Computational optimization of a three-helix minibinder against a coral ricin B-type lectin domain

The target was a ricin B lectin domain-containing protein from Malacalcyonacea, a group of soft corals; the sequence used may be only one domain of it. The site posed a mixed chemical problem. Its loops displayed a broad aromatic ring (Trp81), a proline and a tyrosine (Pro83, Tyr84), a basic lysine (Lys86), and a run of His98, Met99, Glu100 and Gln101 whose backbone also offered hydrogen-bonding groups. A binder therefore had to cover greasy surface while answering scattered charges and polar groups. All structures here were computer models, and the effects on binding were predicted from those modelled interfaces, not measured.

Target sequence: MALQTPPGCFFVQNRFNGHVLQIESETSNVSLRPKSDNASGDQLWYKDGNFIKSKHNNLALTMNPGMAVTGAKLYVACCQWSPYQKWITKQKCRIANHMEQCLVLQTDDSSNVRVKLEHWNDDPKQLWDFVPVGKKTTSEERISLLSTTTEI

The starting binder was a 91-residue helical minibinder. In its model, helix 1 ran past Trp81, Lys86, His98 and Met99, with Glu15 and Asp19 both forming salt bridges to the target's Lys86, while helix 3 placed Val71, His74 and Phe75 against Met99.

Starting design: NRAARRLEALNRQMEEAFDRAIDAYYENGRSKKVLERKLREAAYEAREMMRKHPQFRAILLQNFRKLALEVVRHFGLSESFFNELMSIASQ

Co-folded model of the target and the binder:
């Protein structure tokens, strides 16, 4: 089971709303925010095996231990050999927890700021792109964002 | 240092065995029977690893216990099955 990402640093961008994963450095929580062209470290991630690590502080994207329920929250924590910090890509567009593969990353529809784990479904809120650093929002990216909004 | 790097590689090998067990569970229709079989295989592999590297036995057994407990609890496997895994690994 593989985590398939581009090399180097990337944004983790939601196809539904165009926002990207960001760490909240004061709390270590993970939220969804508009993409910043300044490419600050708190919106940048990199792959290390099956870990997705923050460029800001090298902490790993982590699911709350023992949670197999909808609404499980995400945060960053010290990288260690824990199944709660391991991720895989499904169909190149969904990000599933390796230990609980029925749970995938999804945006919270109501606020566009929250990210959570949810059961796999057909919702475009569960579709993500790994966008390399230095790649500008292009016609393809704008069209993809528009297509996600109009094609739902 | 060299000893630390060797221990790290052994722990990674142990983790990969648990990863294979988790993969097999999902690949076989979420079969707890398949998961348990693969976890027993991981325990035998850990036993052999500790026999080949007795200088790391205590640390390796501690790590095996941690991983086994996490998996057993997550998938709702029995305490008696956890004890079986520990019995295999510690031989």
């Amino acid at each position: 089971m593989a985590l398939q990402t581009p090399p180097g640093c990337f944004f983790v961008q939601n196809r539904f709303n165009g926002h990207v994963l960001q760490i909240e450095s004061e709390t270590s929580n993970v939220s969804l925010r508009p993409k910043s062209d300044n490419a600050s470290g708190d919106q940048l991630w990199y792959k290390d095996g099956n870990f997705i690590k923050s460029k800001h502080n090298n902490l790993a994207l982590t699911m709350n231990p023992g949670m197999a329920v909808t609404g499980a929250k995400l945060y960053v924590a010290c990288c260690q050999w824990s199944p709660y910090q391991k991720w895989i890509t499904k169909q190149k567009c969904r990000i599933a927890n390796h230990m609980e593969q029925c749970l995938v990353l999804q945006t919270d529809d109501s606020s566009n700021v929250r990210v959570k784990l949810e059961h796999w479904n057909d919702d475009p809120k569960q579709l993500w792109d790994f966008v390399p650093v230095g790649k500008k929002t292009t016609s393809e990216e704008r069209i993809s964002l528009l297509s996600t909004t109009t094609e739902i | 240092n060299r000893a630390a790097r060797r221990l790290e590689a052994l722990n990674r090998q142990m983790e990969e065995a648990f990863d294979r067990a988790i993969d097999a569970y999902y690949e076989n229709g979420r079969s707890k029977k398949v998961l348990e079989r693969k976890l027993r295989e991981a325990a035998y592999e850990a036993r052999e690893m500790m026999r080949k590297h007795p200088q790391f036995r205590a640390i390796l057994l501690q790590n095996f216990r941690k991983l086994a407990l996490e998996v057993v609890r997550h998938f709702g496997l029995s305490e008696s099955f956890f004890n079986e895994l520990m019995s295999i690994a510690s031989q």

The first mutant carried D19A + E27K + F75L. It was predicted to impair binding severely, and the starting design remained the running best. Asp19, on helix 1, had paired with the target's Lys86 and rested on His98; Glu27 had made only marginal contact with Met1; Phe75, on helix 3, had covered Met99. The mutant gave no dependable pose, so its new contacts could not be read. Losing the acid opposite Lys86 may have contributed, but the three mutations were not separated.

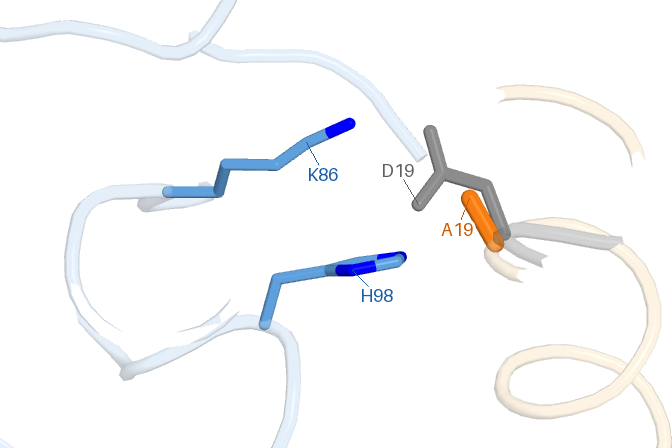
Close-up of D19A laid onto the earlier design's pose, with the old side chain gray, the new one orange, and the target's Lys86 and His98 blue. Throughout, dashed lines are the polar contacts of just the one model drawn; the description keeps to bonds found in a majority of the models.

The next mutant combined L67V + V71I, both on helix 3. The modelled interface improved, and this mutant became the running best. Leu67 had hardly reached the target's Trp81, whereas Val67 rested against Trp81 and Pro83. Ile71 kept the contact with Met99 that Val71 had made and added one with Pro83. The larger isoleucine probably covered more nonpolar surface, though the pair must share the credit.

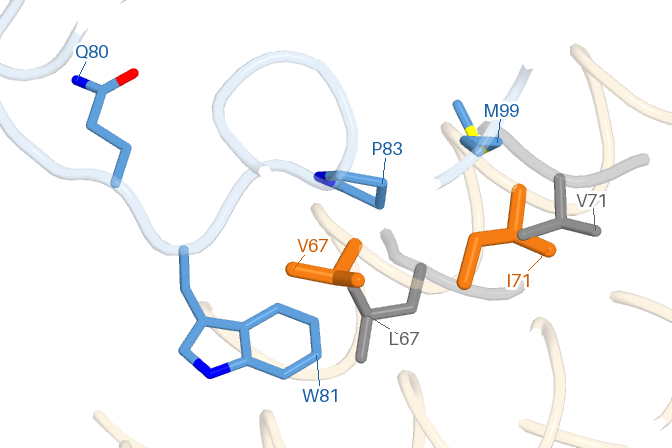
Close-up of L67V and V71I with the target's Gln80, Trp81, Pro83 and Met99.

D23L + E70I + F75L followed. Predicted affinity was far lower, and the running best was unchanged. Asp23, on helix 1, had hydrogen-bonded to the target's His98; Leu23 merely grazed Met1. On helix 3, Glu70 gave up a hydrogen bond to Ser82 as Ile70 settled on Pro83 and Tyr84, and Leu75 still covered Met99. Ile22 also lost its contact with Pro83. The likeliest cost was replacing two acids that had polar partners with greasy side chains.

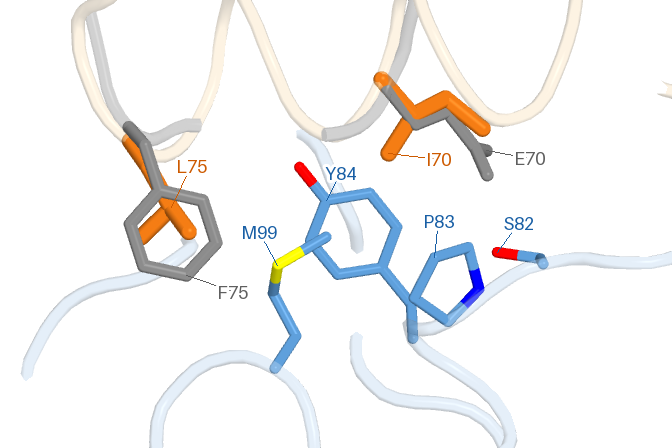
Close-up of E70I and F75L with the target's Ser82, Pro83, Tyr84 and Met99.

The following mutant held N11Q + E48R + K66N. It ranked better in the predictions and was carried forward as the running best. On helix 1, Asn11 had only brushed the target's Trp81, while Gln11 lay firmly against it, plausibly because its side chain is longer. Residue 48, on helix 2, had no steady target contact before or after. Lys66, on helix 3, had rested on Gln80, a contact that Asn66 lost. The gain belongs to the set, not to any one member.

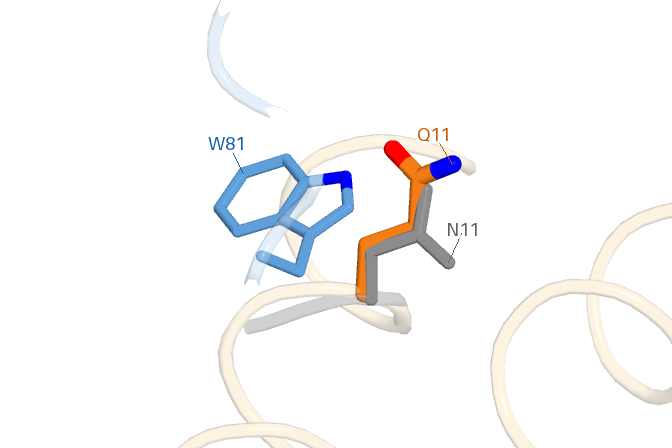
Close-up of N11Q with the target's Trp81.

D23N + I71A came next. This mutant was expected to reduce affinity greatly, and it was set aside. Asn23 kept a hydrogen bond to the target's His98 and gained one to Gln101, but lost the one that Asp23's side chain had made to the backbone of Met1. Ala71 barely met Met99 and no longer touched Pro83, which Ile22 also lost. Alanine's small size may explain part of the damage, but the two mutations were not tested apart.

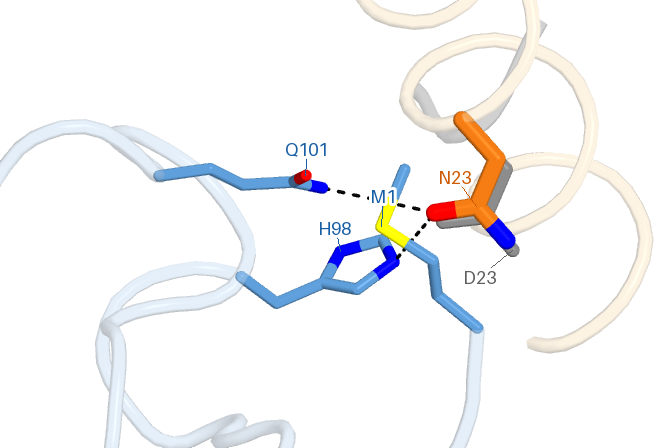
Close-up of D23N with the target's Met1, His98 and Gln101.

In the next mutant, D23Y + R30Q + E70P were introduced together. The modelled interface deteriorated badly, leaving the running best in place. Asp23 had bonded to His98 and the Met1 backbone, Arg30 had lightly touched Cys102 from a loop, and Glu70 had bonded to Ser82 and rested on Tyr84, all on the target. No reliable placement emerged for the mutant. Proline within helix 3 is a plausible culprit, since it commonly disrupts helices, but the bulky Tyr23 was present too.

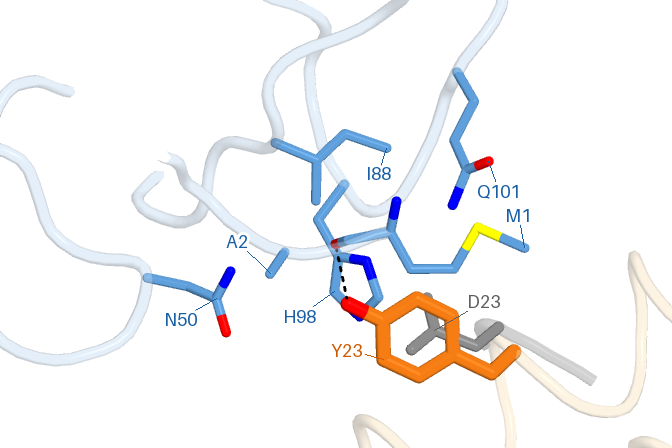
Close-up of D23Y with the target's Met1, Ala2, Asn50, Ile88, His98 and Gln101.

M14I was then tested alone, on helix 1. Predicted affinity stayed about the same, and the running best was kept. Neither Met14 nor Ile14 made a steady contact with the target, which fits the absence of a clear effect.

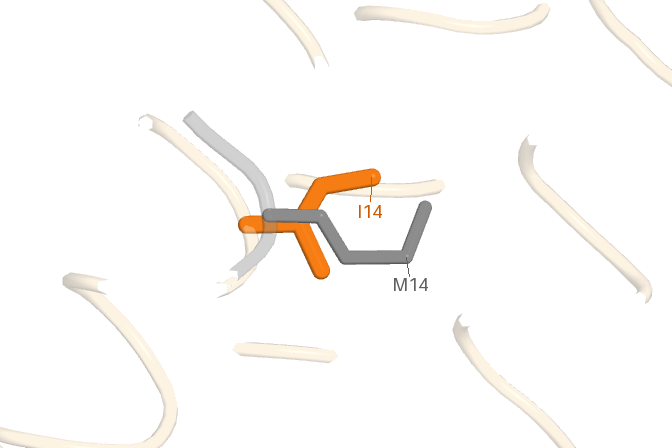
Close-up of M14I, with no target residue close enough to be drawn.

Another single mutation, I22V, also fell on helix 1. It was predicted to weaken binding greatly and was not adopted. Ile22 had rested on the target's Pro83 and His98; Val22 kept only His98. Glu70 gained contact with Pro83, but His74 lost its hydrogen bond to Tyr84. The smaller valine probably filled the space beside Pro83 less well, although so large a drop from so small a change is not fully explained by the contacts.

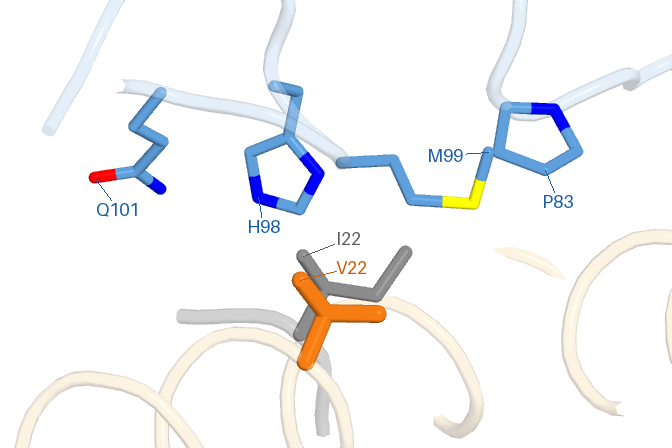
Close-up of I22V with the target's Pro83, His98, Met99 and Gln101.

Q11W + D23E, both on helix 1, formed the next mutant. It ranked far worse, so the running best stood. Trp11 still lay on the target's Trp81, as Gln11 had. Glu23 retained the hydrogen bond to His98 but not the one to the Met1 backbone, and Tyr26 lost its packing against Met99. Glutamate has the same charge as aspartate but is longer, so the altered fit may have mattered; the bulk of Trp11 cannot be excluded.

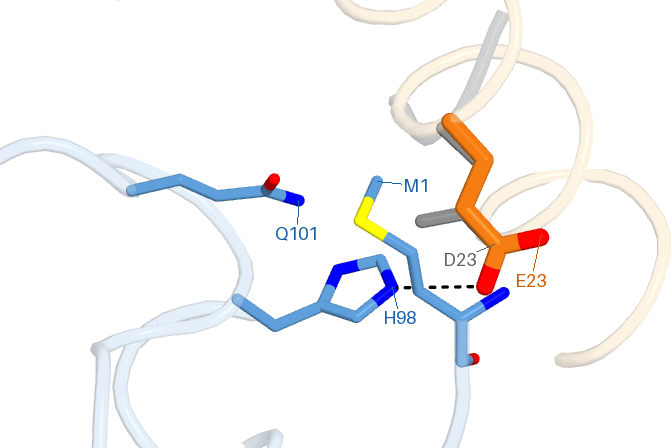
Close-up of D23E with the target's Met1, His98 and Gln101.

The next mutant brought together D23R + E70R + H74F. Its predicted affinity was much lower, and it was discarded. Asp23 had served His98 and the Met1 backbone, Glu70 had served Ser82 and Tyr84, and His74 had hydrogen-bonded to Tyr84 and Glu100 while covering Met99, all on the target. No trustworthy pose replaced these contacts. Reversing two charges and removing a polar ring probably left polar partners unanswered, but the shares are unknown.

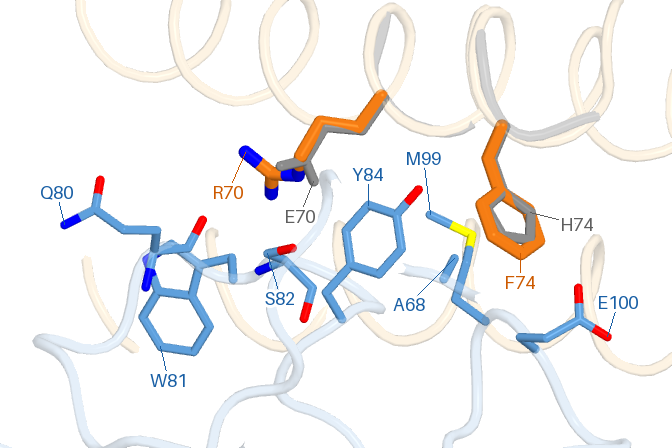
Close-up of E70R and H74F laid onto the earlier design's pose, with the target's Ala68, Gln80, Trp81, Ser82, Tyr84, Met99 and Glu100.

Y26Q, a single mutation on helix 1, was considered next. It was predicted to impair binding severely, and the running best did not change. Tyr26's side chain had hydrogen-bonded to the backbone of the target's Met99 and Gln101 and packed on both residues. Gln26 lost those hydrogen bonds and touched Met1 and Gln101 instead. Contacts from Ile22 and Ile71 to Pro83 also vanished. Glutamine is polar but has no aromatic ring, which likely left Met99 poorly covered.

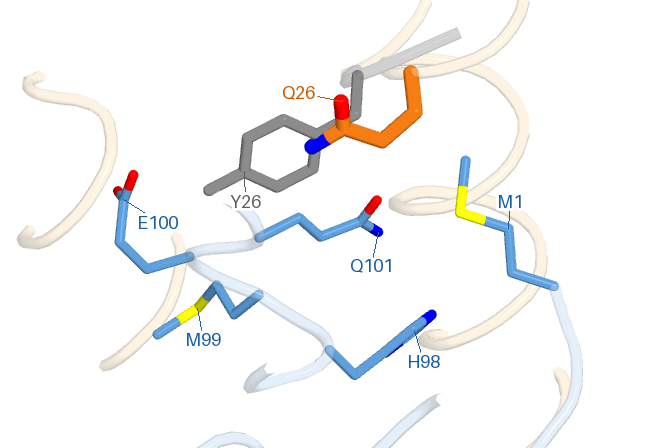
Close-up of Y26Q with the target's Met1, His98, Met99, Glu100 and Gln101.

Q11S was also examined alone. The modelled interface became plainly worse, and Gln11 was retained. Ser11 still touched the target's Trp81, but Glu8, one turn earlier on helix 1, lost its contact there. The shorter serine probably covered less of the indole ring.

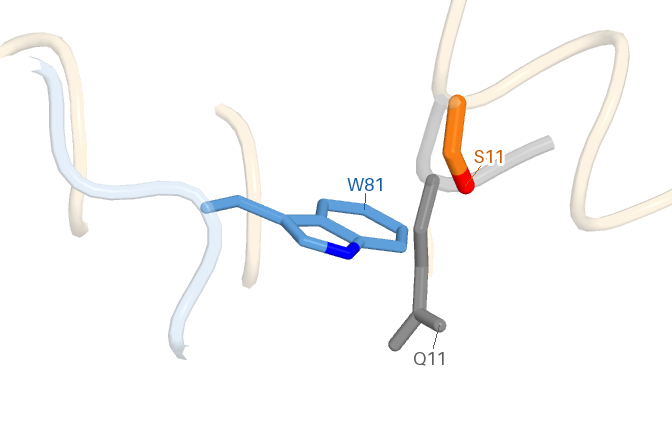
Close-up of Q11S with the target's Trp81.

I22T + D23H + Y26N altered three helix 1 positions at once. Affinity was expected to fall steeply, and the mutant was rejected. Thr22 hydrogen-bonded to the target's His98 and met Met99 but lost Pro83; His23 packed on Met1 without Asp23's hydrogen bonds. Asn26 kept the bonds to the backbone of Met99 and Gln101 but no longer packed on Met99. Even a new salt bridge from Arg30 to Glu100 did not compensate. Reduced nonpolar cover is a reasonable inference, with blame shared.

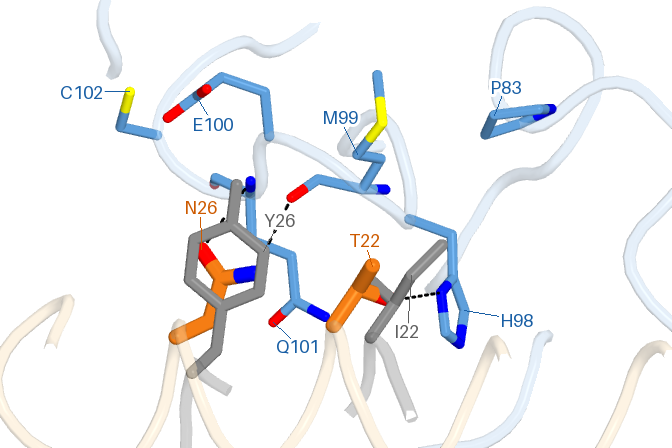
Close-up of I22T and Y26N with the target's Pro83, His98, Met99, Glu100, Gln101 and Cys102.

E15S changed one helix 1 residue. It was predicted to improve binding and became the running best. Glu15 had formed a salt bridge with the target's Lys86 and packed on it and on Trp81. Ser15 kept the Trp81 contact and exchanged the salt bridge for hydrogen bonds to Lys86, one from its side chain and one from its backbone. The loss of charge was perhaps tolerable because Asp19 still paired with that lysine.

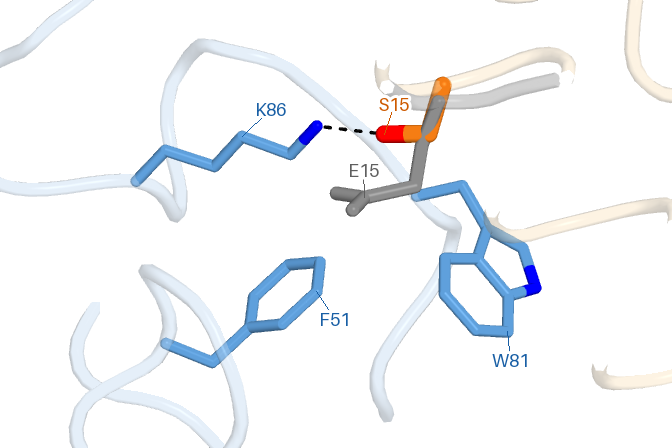
Close-up of E15S with the target's Phe51, Trp81 and Lys86.

F18Q + R47M + N63T spanned all three helices. Predicted affinity was essentially unchanged, and the running best was kept. Residues 18 and 47 had no steady target contacts in either version. Thr63 packed on the target's Trp81, which Asn63 had barely met, and Val67 joined it there; against this, Ser15 lost its backbone hydrogen bond to Lys86 and His74 its packing on Tyr84. These gains and losses may have offset one another.

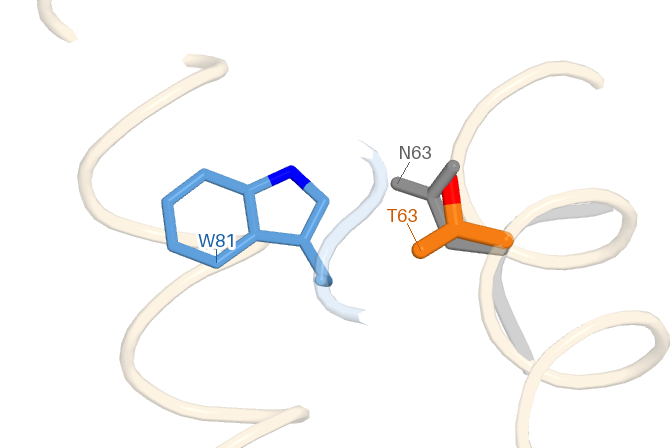
Close-up of N63T with the target's Trp81.

D23T + H74Y paired a helix 1 mutation with one on helix 3. The mutant ranked worse, though not drastically so, and was not carried forward. Thr23 only grazed the target's Met1 and His98, whereas Asp23 had hydrogen-bonded to His98 and Gln101. Tyr74 kept its bond to Glu100 and gained contact with Ala68, but lost Tyr84. The uncharged threonine probably served the polar groups less well, though Tyr74 may also have contributed.

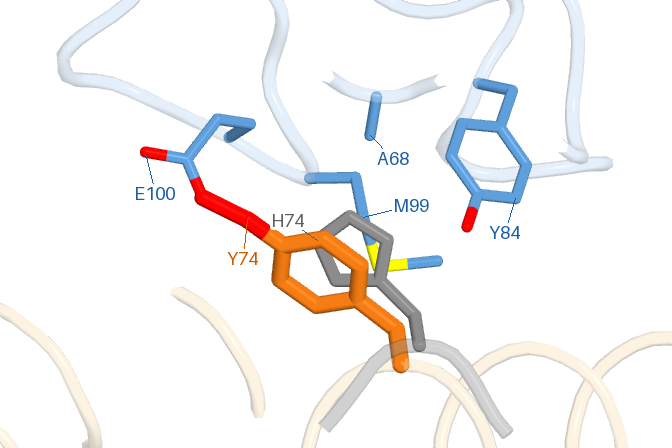
Close-up of H74Y with the target's Ala68, Tyr84, Met99 and Glu100.

M14Q + Y25F + N63M was the next combination. It produced no meaningful predicted change, and the running best stayed. Positions 14 and 25 made no steady target contact before or after. Met63 packed on the target's Trp81, but Ile71 lost Met99 and His74 lost both its hydrogen bond to and its packing on Tyr84. The new contact may simply have been cancelled by those losses.

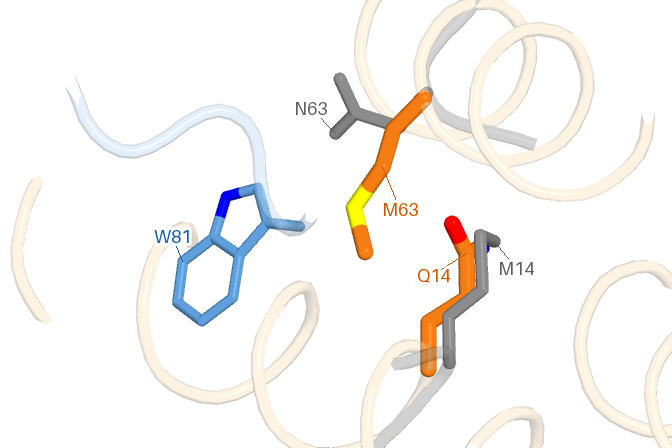
Close-up of M14Q and N63M with the target's Trp81.

The overall best was therefore the E15S mutant, which also carried L67V, V71I, N11Q, E48R and K66N. It was predicted to bind far better than the starting design.

Final design: NRAARRLEALQRQMSEAFDRAIDAYYENGRSKKVLERKLREAAYEARRMMRKHPQFRAILLQNFRNVALEIVRHFGLSESFFNELMSIASQ

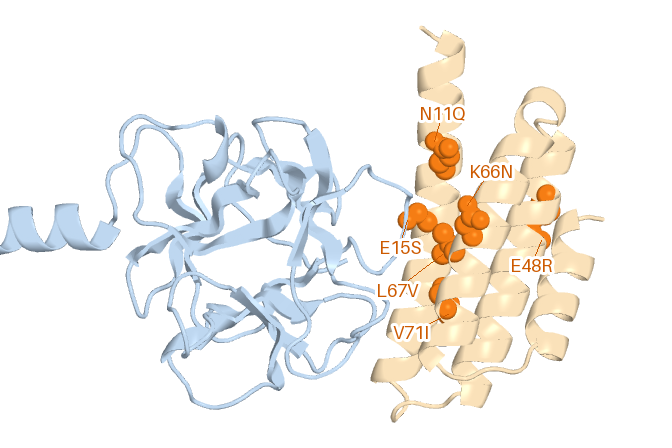
The whole final complex, with the target pale blue, the binder pale orange, and the side chains that differ from the start shown as orange spheres.

Taken together, the predictions favored a binder that met this target with two cooperating helices. On helix 1, Gln11 and Ser15 suited Trp81 and Lys86: serine at 11 was worse on its own, while serine at 15 was better on its own. Asp19 supplied the acid for Lys86, although its replacement was tested only in company. Ile22 and Tyr26 had the clearest support, since I22V and Y26Q each failed badly alone; the site favored a full-sized branched nonpolar side chain at 22 and an aromatic ring with a polar group at 26. Asp23 answered His98 and nearby polar groups, and every mutant that replaced it ranked worse, but always alongside other mutations.

On helix 3, the predictions favored Val67 and Ile71 against Pro83 and Met99, Glu70 near Ser82 and Tyr84, His74 between Tyr84 and Glu100, and Phe75 over Met99; the evidence for each came only from combinations. The changes to avoid were trimming the nonpolar side chains at 22 and probably 71, removing the ring at 26, and, more tentatively, replacing the acids at 23 and 70. Extra contact with Trp81 from position 63 brought no predicted gain, and mutations at position 14, away from the target, had little effect.